# Editing a nanobody against a Death-on-curing family protein

Target, a Death-on-curing family protein from Spirochaetota: MRRISVGQVLLIHKYLIEVSGGVDGIRDYRLLDSAVQAPFQTFDGEDLYPGSMRKAAALCFGLIQNHPFIDGNKRIGVHVLDVFLQINGIHLQYSDEALVELGFSVADGMWGFAEILAWISRHTSDAAL

Starting nanobody, numbered sequentially rather than by an antibody scheme: QWQLVESGGGLVQAGGSLRLSCTASGFLVSSNSMGWYRQTAGNEREWVALITLDGATFYADSVKGRFTISRDNAKNTVYLQMNSLKPEDTAVYYCTAVKYDVDDFSAIKYWGQGTPVTVSS

Structure prediction before any mutation:
């Protein structure tokens, strides 16, 4: 399974801020590192988040909820989810509005891990048809 | 201008059913995330149900299996079918819509005025 590093998340965030505006910068590096690393944790030798879809959901949730950046936390959370799935062979199809709905619903507290995972399942290329 | 008008509230006995309606103007219910919240006196508004942009439905644990959210795109209306009502379902029920801004990656919640529901024992 291919992973995404904190350094790669920082590059994606910088690009997103350049395109969309806002203040570039990390609010809390420990919260950023925690969000990136947590999906790969094990308990009693078993993955807490088995498989790419669960890990992507945990990445999205952690990045948005930990709020590690000054700006762009919703954008980075949903885009890192998409990039992580893509590098692991899972291709999503969604409208721009559906992606905003994902980021907003997680940030608003309406959606947790289960709702993110369901969103991924509904937006895979095979599920779209 | 986006507006939401709820109707269908009233007094009902425990175990009964009610269907709430929320008619939208200024936008299409088929193109927006829609939901229901409720509020009892002295408490914060509590989320009840959501229908997503892609038509998936989600419910609060307290109403799961008893309430159903749906859309009628032809009437530009969202429904909340409430079955097996309990006294603790007594509240003012609010319809909501979320307007997403793709360029700003942001959202605005719109609220109806509310429709009161009383469930008597």

All structures and effects on binding described here are computed, not measured.

## Mutant 1

The starting nanobody is the first incumbent. Its CDR2 residue Thr52 rests against target Trp111, and its CDR3 residue Phe105 nestles among target Lys74, Arg75, Val78, Leu99 and Val100. By your estimate, does T52K with F105Y strengthen, weaken or preserve binding?

Prediction: Weakens it. The mutant cannot be placed reliably on the target, and neither edit can be blamed separately.

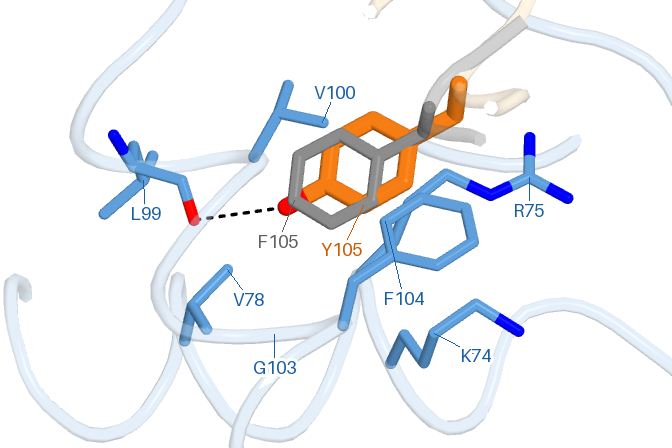
F105Y, with the old side chain gray, the new one orange and target residues, including Lys74, Arg75 and Val78, blue. These views use one predicted model apiece and draw its polar contacts as dashes; the description keeps to bonds found in a majority of the models.

## Mutant 2

Binder Ser106, in CDR3, only grazes target Val100. For S106E, in which direction does binding move, if at all?

Prediction: Sharply upward, and this mutant becomes the incumbent. Glu106 forms a salt bridge with target Lys74, while the bridge from binder Lys109 to target Asp108 is lost. Pairing a nearly idle position with a positive charge apparently outweighs that loss.

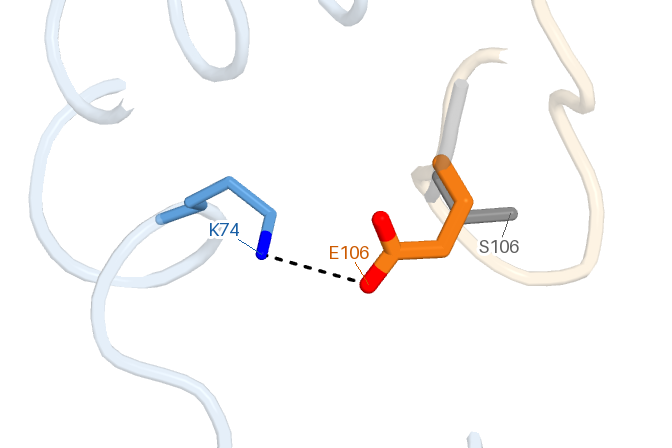
S106E beside target Lys74.

## Mutant 3

In CDR3, binder Tyr100 lies against target Val100, Glu101 and Phe104 and hydrogen-bonds to that glutamate, while binder Phe105 occupies the patch around target Val78. Rate Y100T with F105Q: helps, hurts or neutral?

Prediction: Hurts badly. No dependable complex emerges. Replacing both aromatic rings with smaller polar groups probably sacrifices nonpolar packing, though each edit's share is unknown.

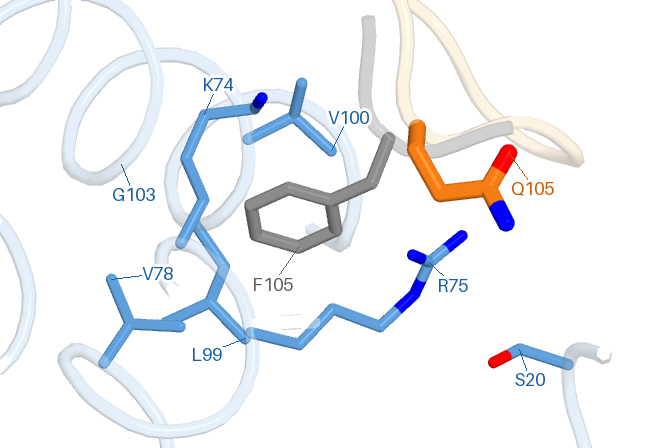
F105Q overlaid on the incumbent's pose, near target Arg75, Val78 and Leu99.

## Mutant 4

Binder Phe105 meets the target's Val78 patch, and nearby Ala107, also in CDR3, touches target Phe104. Does F105I with A107L compromise binding?

Prediction: Yes, severely. The nanobody's placement becomes uncertain. Both new side chains are hydrophobic, which suggests that shape matters at one or both positions.

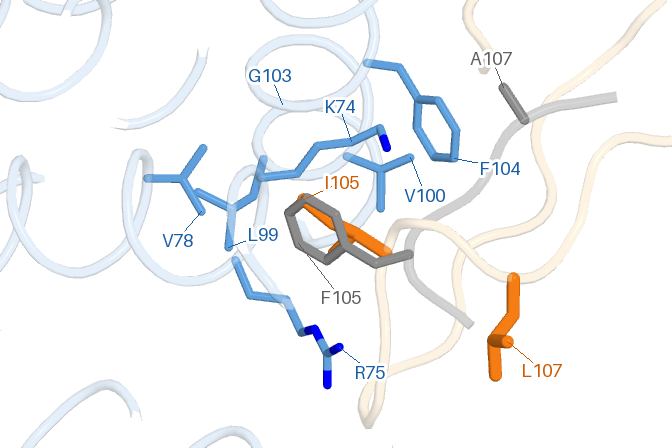
F105I and A107L with target Val78, Leu99 and Phe104.

## Mutant 5

T52K now comes alone, replacing the binder threonine beside target Trp111. Does it strengthen or weaken the complex?

Prediction: Weakens it greatly. There is no trustworthy arrangement to inspect, but a long, charged lysine plausibly fits poorly where a compact threonine meets the tryptophan ring.

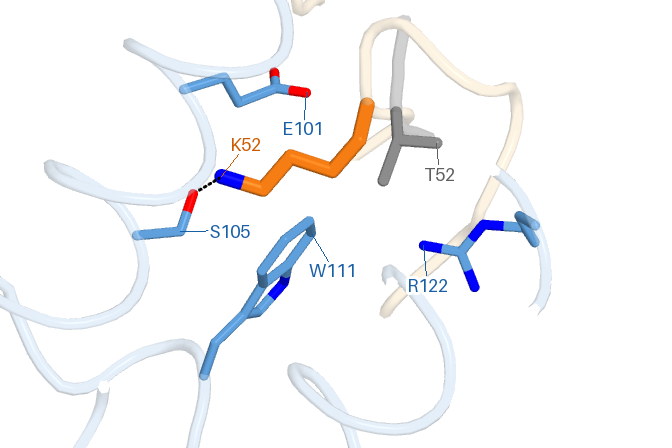
T52K near target Glu101, Trp111 and Arg122.

## Mutant 6

F105V removes the binder ring that contacts target Lys74, Arg75, Val78, Leu99 and Val100. Would you expect stronger, weaker or preserved binding?

Prediction: Much weaker, with no well-defined binding mode. Valine is nonpolar but probably too small to span these helical residues. This single edit shows the position's importance in its own right.

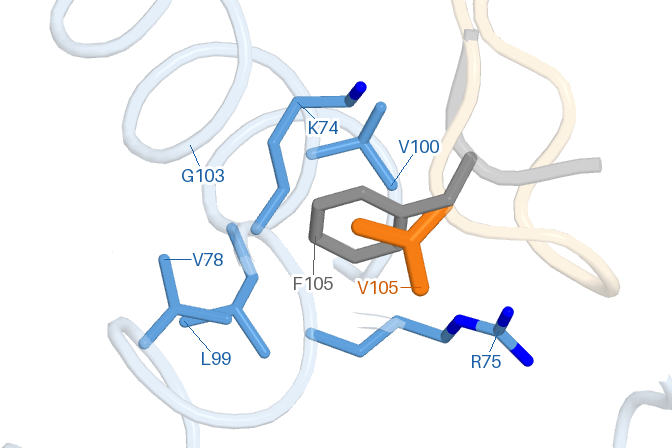
F105V among target Lys74, Arg75, Val78 and Leu99.

## Mutant 7

F105E puts an acid where binder Phe105 touches target Lys74, Arg75 and their nonpolar neighbours. Which way, if any, does binding shift?

Prediction: Steeply downward. No reliable fit is found. Despite the positive charges nearby, the site seems to need a nonpolar surface, and burying a carboxylate beside target Val78 and Leu99 would be costly.

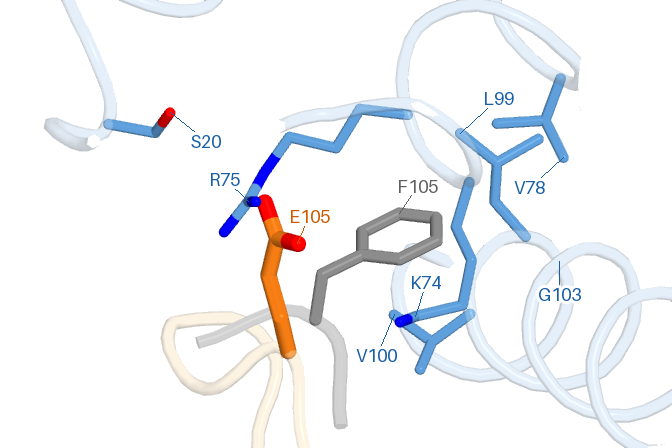
F105E overlaid on the incumbent's pose, near target Lys74, Arg75 and Val78.

## Mutant 8

Binder Ala107 sits against target Phe104, and A107G removes its methyl group. Does that help, hurt or make no difference?

Prediction: Helps greatly, and A107G joins S106E in the incumbent. Gly107 has little contact with target Phe104, but binder Val98 now meets that ring. Binder Phe58 reaches target Ala118, and binder Lys109 regains its salt bridge to target Asp108. Hydrogen bonds from binder Tyr100 to target Glu101 and from binder Asp104 to target Arg75, the latter involving backbone, disappear. Glycine's small size and flexibility may let CDR3 settle more favorably.

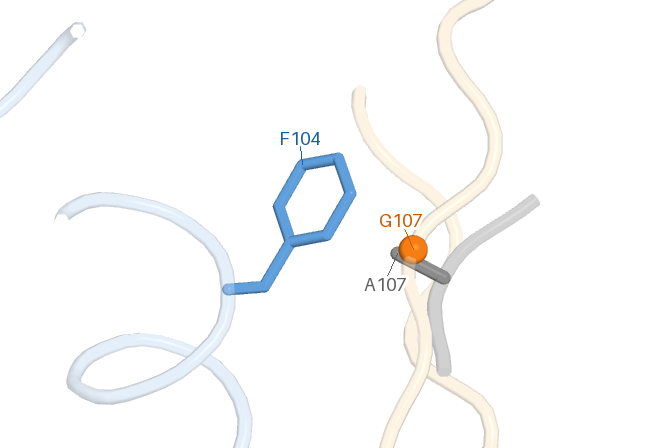
A107G beside target Phe104.

## Mutant 9

T52R places arginine where binder Thr52 leans on target Trp111. Is binding compromised?

Prediction: Yes, heavily. The complex has no convincing geometry. Arginine echoes lysine here, suggesting that this site cannot accommodate a long, positive side chain.

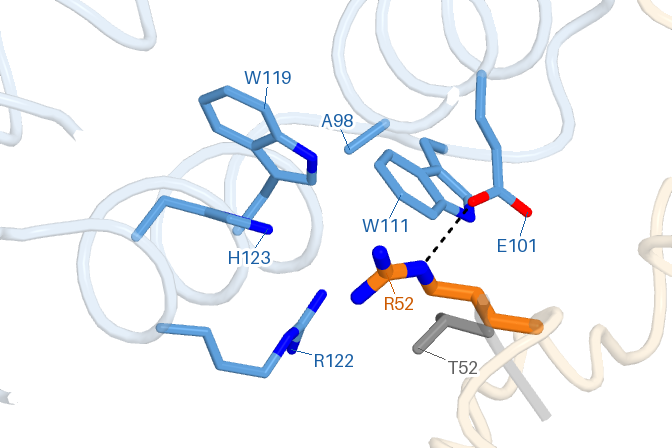
T52R near target Glu101, Trp111 and Arg122.

## Mutant 10

Binder Val102, in CDR3, contacts target Asp96 and Glu97. Does V102W strengthen or weaken the complex?

Prediction: Weakens it substantially. Trp102 lies against target Glu97 and Val100 instead. Binder Ser33 loses its hydrogen bond to target Glu101, and binder Trp47 parts from target Met110. The bulky ring may shift the nanobody enough to disturb contacts elsewhere.

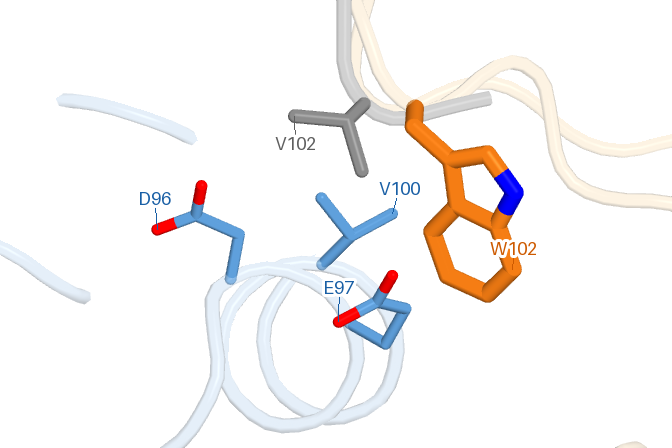
V102W with target Asp96, Glu97 and Val100.

## Mutant 11

Binder Ser33, in CDR1, hydrogen-bonds to target Glu101. What is your estimate for S33Y: stronger, weaker or unchanged binding?

Prediction: Far weaker, with no settled position on the target. Tyrosine keeps a hydroxyl but carries it on a large ring, probably overshooting the glutamate and crowding the site.

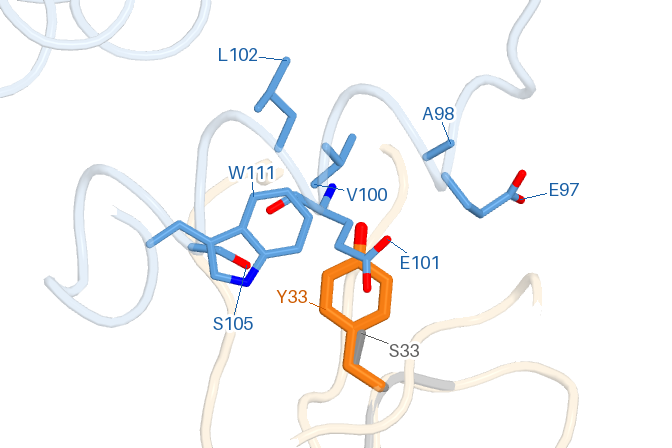
S33Y overlaid on the incumbent's pose, near target Glu101, Ser105 and Trp111.

## Mutant 12

Binder Leu53, in CDR2, lies along target Glu97 and Glu101, with a backbone hydrogen bond to the latter. For L53R, what is the direction of any change in binding?

Prediction: Strongly downward. Arg53 keeps both interactions with target Glu101 but leaves Glu97 and forms no salt bridge. Binder Asp54 no longer sits close to the like charge of target Glu101, yet that does not compensate. Leucine's packing seems more useful than an unpaired positive charge.

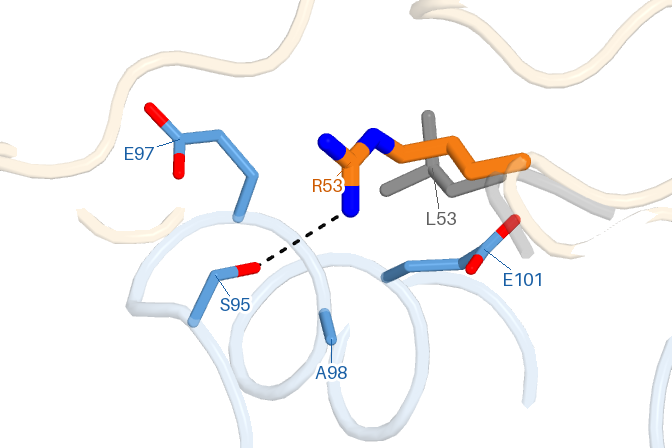
L53R near target Glu97, Ala98 and Glu101.

## Mutant 13

Binder Phe58, in CDR2, touches target Glu115 and Ala118, while binder Val98, in CDR3, meets target Phe104. Rate F58S with V98I: helps, hurts or neutral?

Prediction: Helps greatly, and both edits enter the incumbent. Ser58 trades the ring's contacts for a hydrogen bond to target Trp111, and Ile98 stays against target Phe104. Binder framework residue Tyr37 gains a hydrogen bond to target Asp108, and binder Thr52 now also touches target Glu101. New polar bonds and a snugger fit may both contribute, but neither edit can take the credit alone.

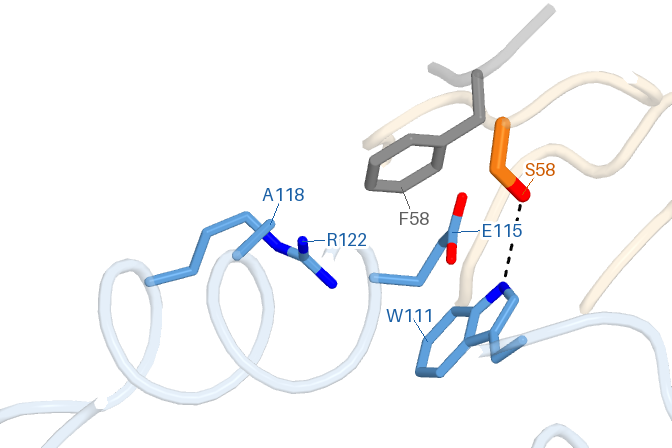
F58S with target Trp111, Glu115 and Ala118.

## Mutant 14

S33N substitutes an amide for the binder hydroxyl that bonds to target Glu101. Does it compromise binding?

Prediction: Yes, severely. The mutant has no credible docking arrangement. Asparagine, like tyrosine, can donate a hydrogen bond, so the likely constraint is serine's small size and short reach.

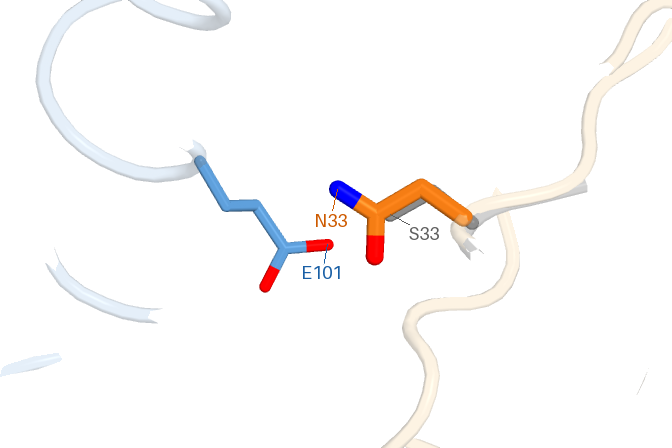
S33N overlaid on the incumbent's pose, beside target Glu101.

## Mutant 15

F105V returns on the updated incumbent, whose Phe105 still covers the target's Val78 patch. Does it strengthen or weaken this complex?

Prediction: Weakens it greatly, again leaving the placement unresolved. The contacts gained elsewhere apparently cannot replace the ring.

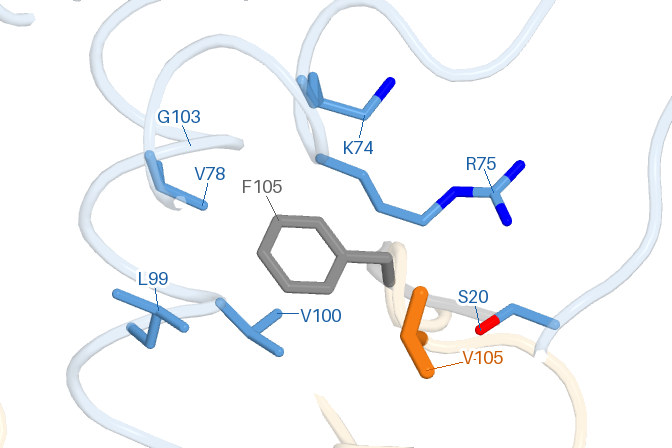
F105V among target Arg75, Val78, Leu99 and Val100.

## Mutant 16

Binder Tyr100 still rests on target Val100, Glu101 and Phe104, now without its hydrogen bond. Do you estimate that Y100T alone strengthens, weakens or preserves binding?

Prediction: Weakens it markedly. Thr100 touches target Glu97 and Val100 but no longer Glu101 or Phe104, and binder Asp54 loses its packing against target Arg122. The tyrosine's value probably lies in the reach of its ring.

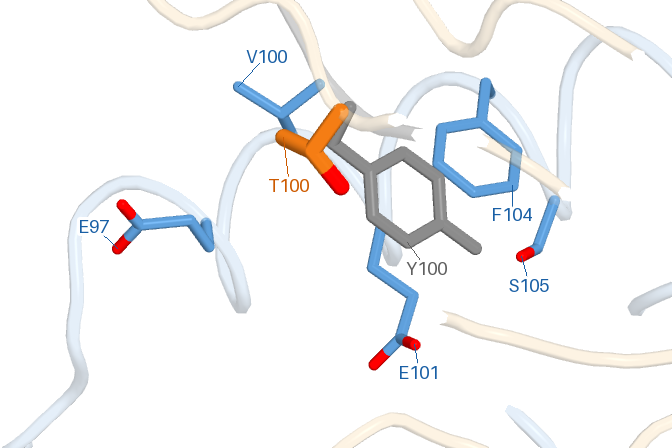
Y100T with target Glu97, Val100, Glu101 and Phe104.

## Mutant 17

F105R replaces the binder ring lying among target Lys74, Arg75, Val78, Leu99 and Val100 with arginine. In which direction does binding change, if at all?

Prediction: Sharply downward, with no reliable bound structure. Arginine has length, but it would bring a positive charge into a nonpolar patch bordered by other positive charges, a likely mismatch.

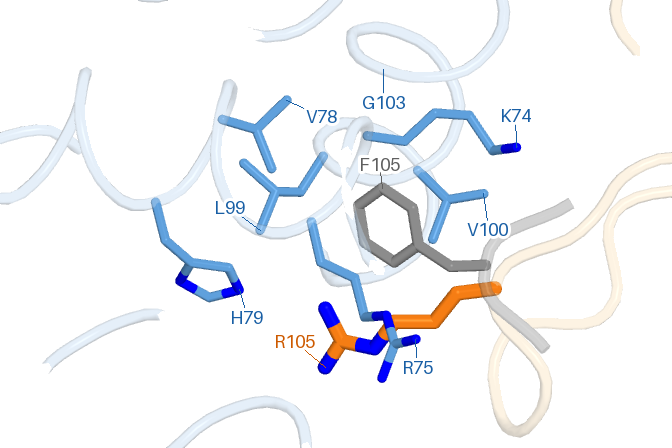
F105R near target Lys74, Arg75 and Val78.

## What this target wants from a binder

The best design of the series carries F58S, V98I, S106E and A107G, and is predicted to bind far better than the start, with a confidently modelled interface.

Its sequence: QWQLVESGGGLVQAGGSLRLSCTASGFLVSSNSMGWYRQTAGNEREWVALITLDGATSYADSVKGRFTISRDNAKNTVYLQMNSLKPEDTAVYYCTAIKYDVDDFEGIKYWGQGTPVTVSS

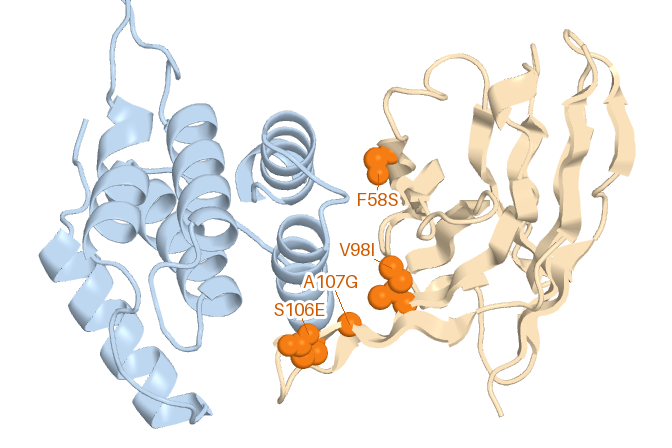
The final complex, with the target pale blue, the binder pale orange and side chains that differ from the start as orange spheres.

The predictions favor aromatic anchors in CDR3: Phe105 in the patch around target Val78 and Leu99, and Tyr100 across target Val100, Glu101 and Phe104. They also favor an acid at binder position 106 to pair with target Lys74, and glycine at 107.

Around target Glu101 and Trp111, the preferred binder residues are small, polar Ser33 and Thr52, with nonpolar Leu53 alongside. Binder Ser58 and Ile98 are favored as a pair, meeting target Trp111 and Phe104 respectively. Salt bridges from binder Asp54 to target Arg122 and from binder Lys109 to target Asp108 also appear, though no edit tests them.

The predictions argue against aliphatic or charged replacements for binder Phe105, shrinking Tyr100 to threonine, long positive side chains at 52 or 53, and added bulk at 33 or 102. Nearby opposite charge is not enough: glutamate is expected to strengthen binding at 106, where it replaces a nearly idle serine, but to weaken it at 105, where it displaces an anchor.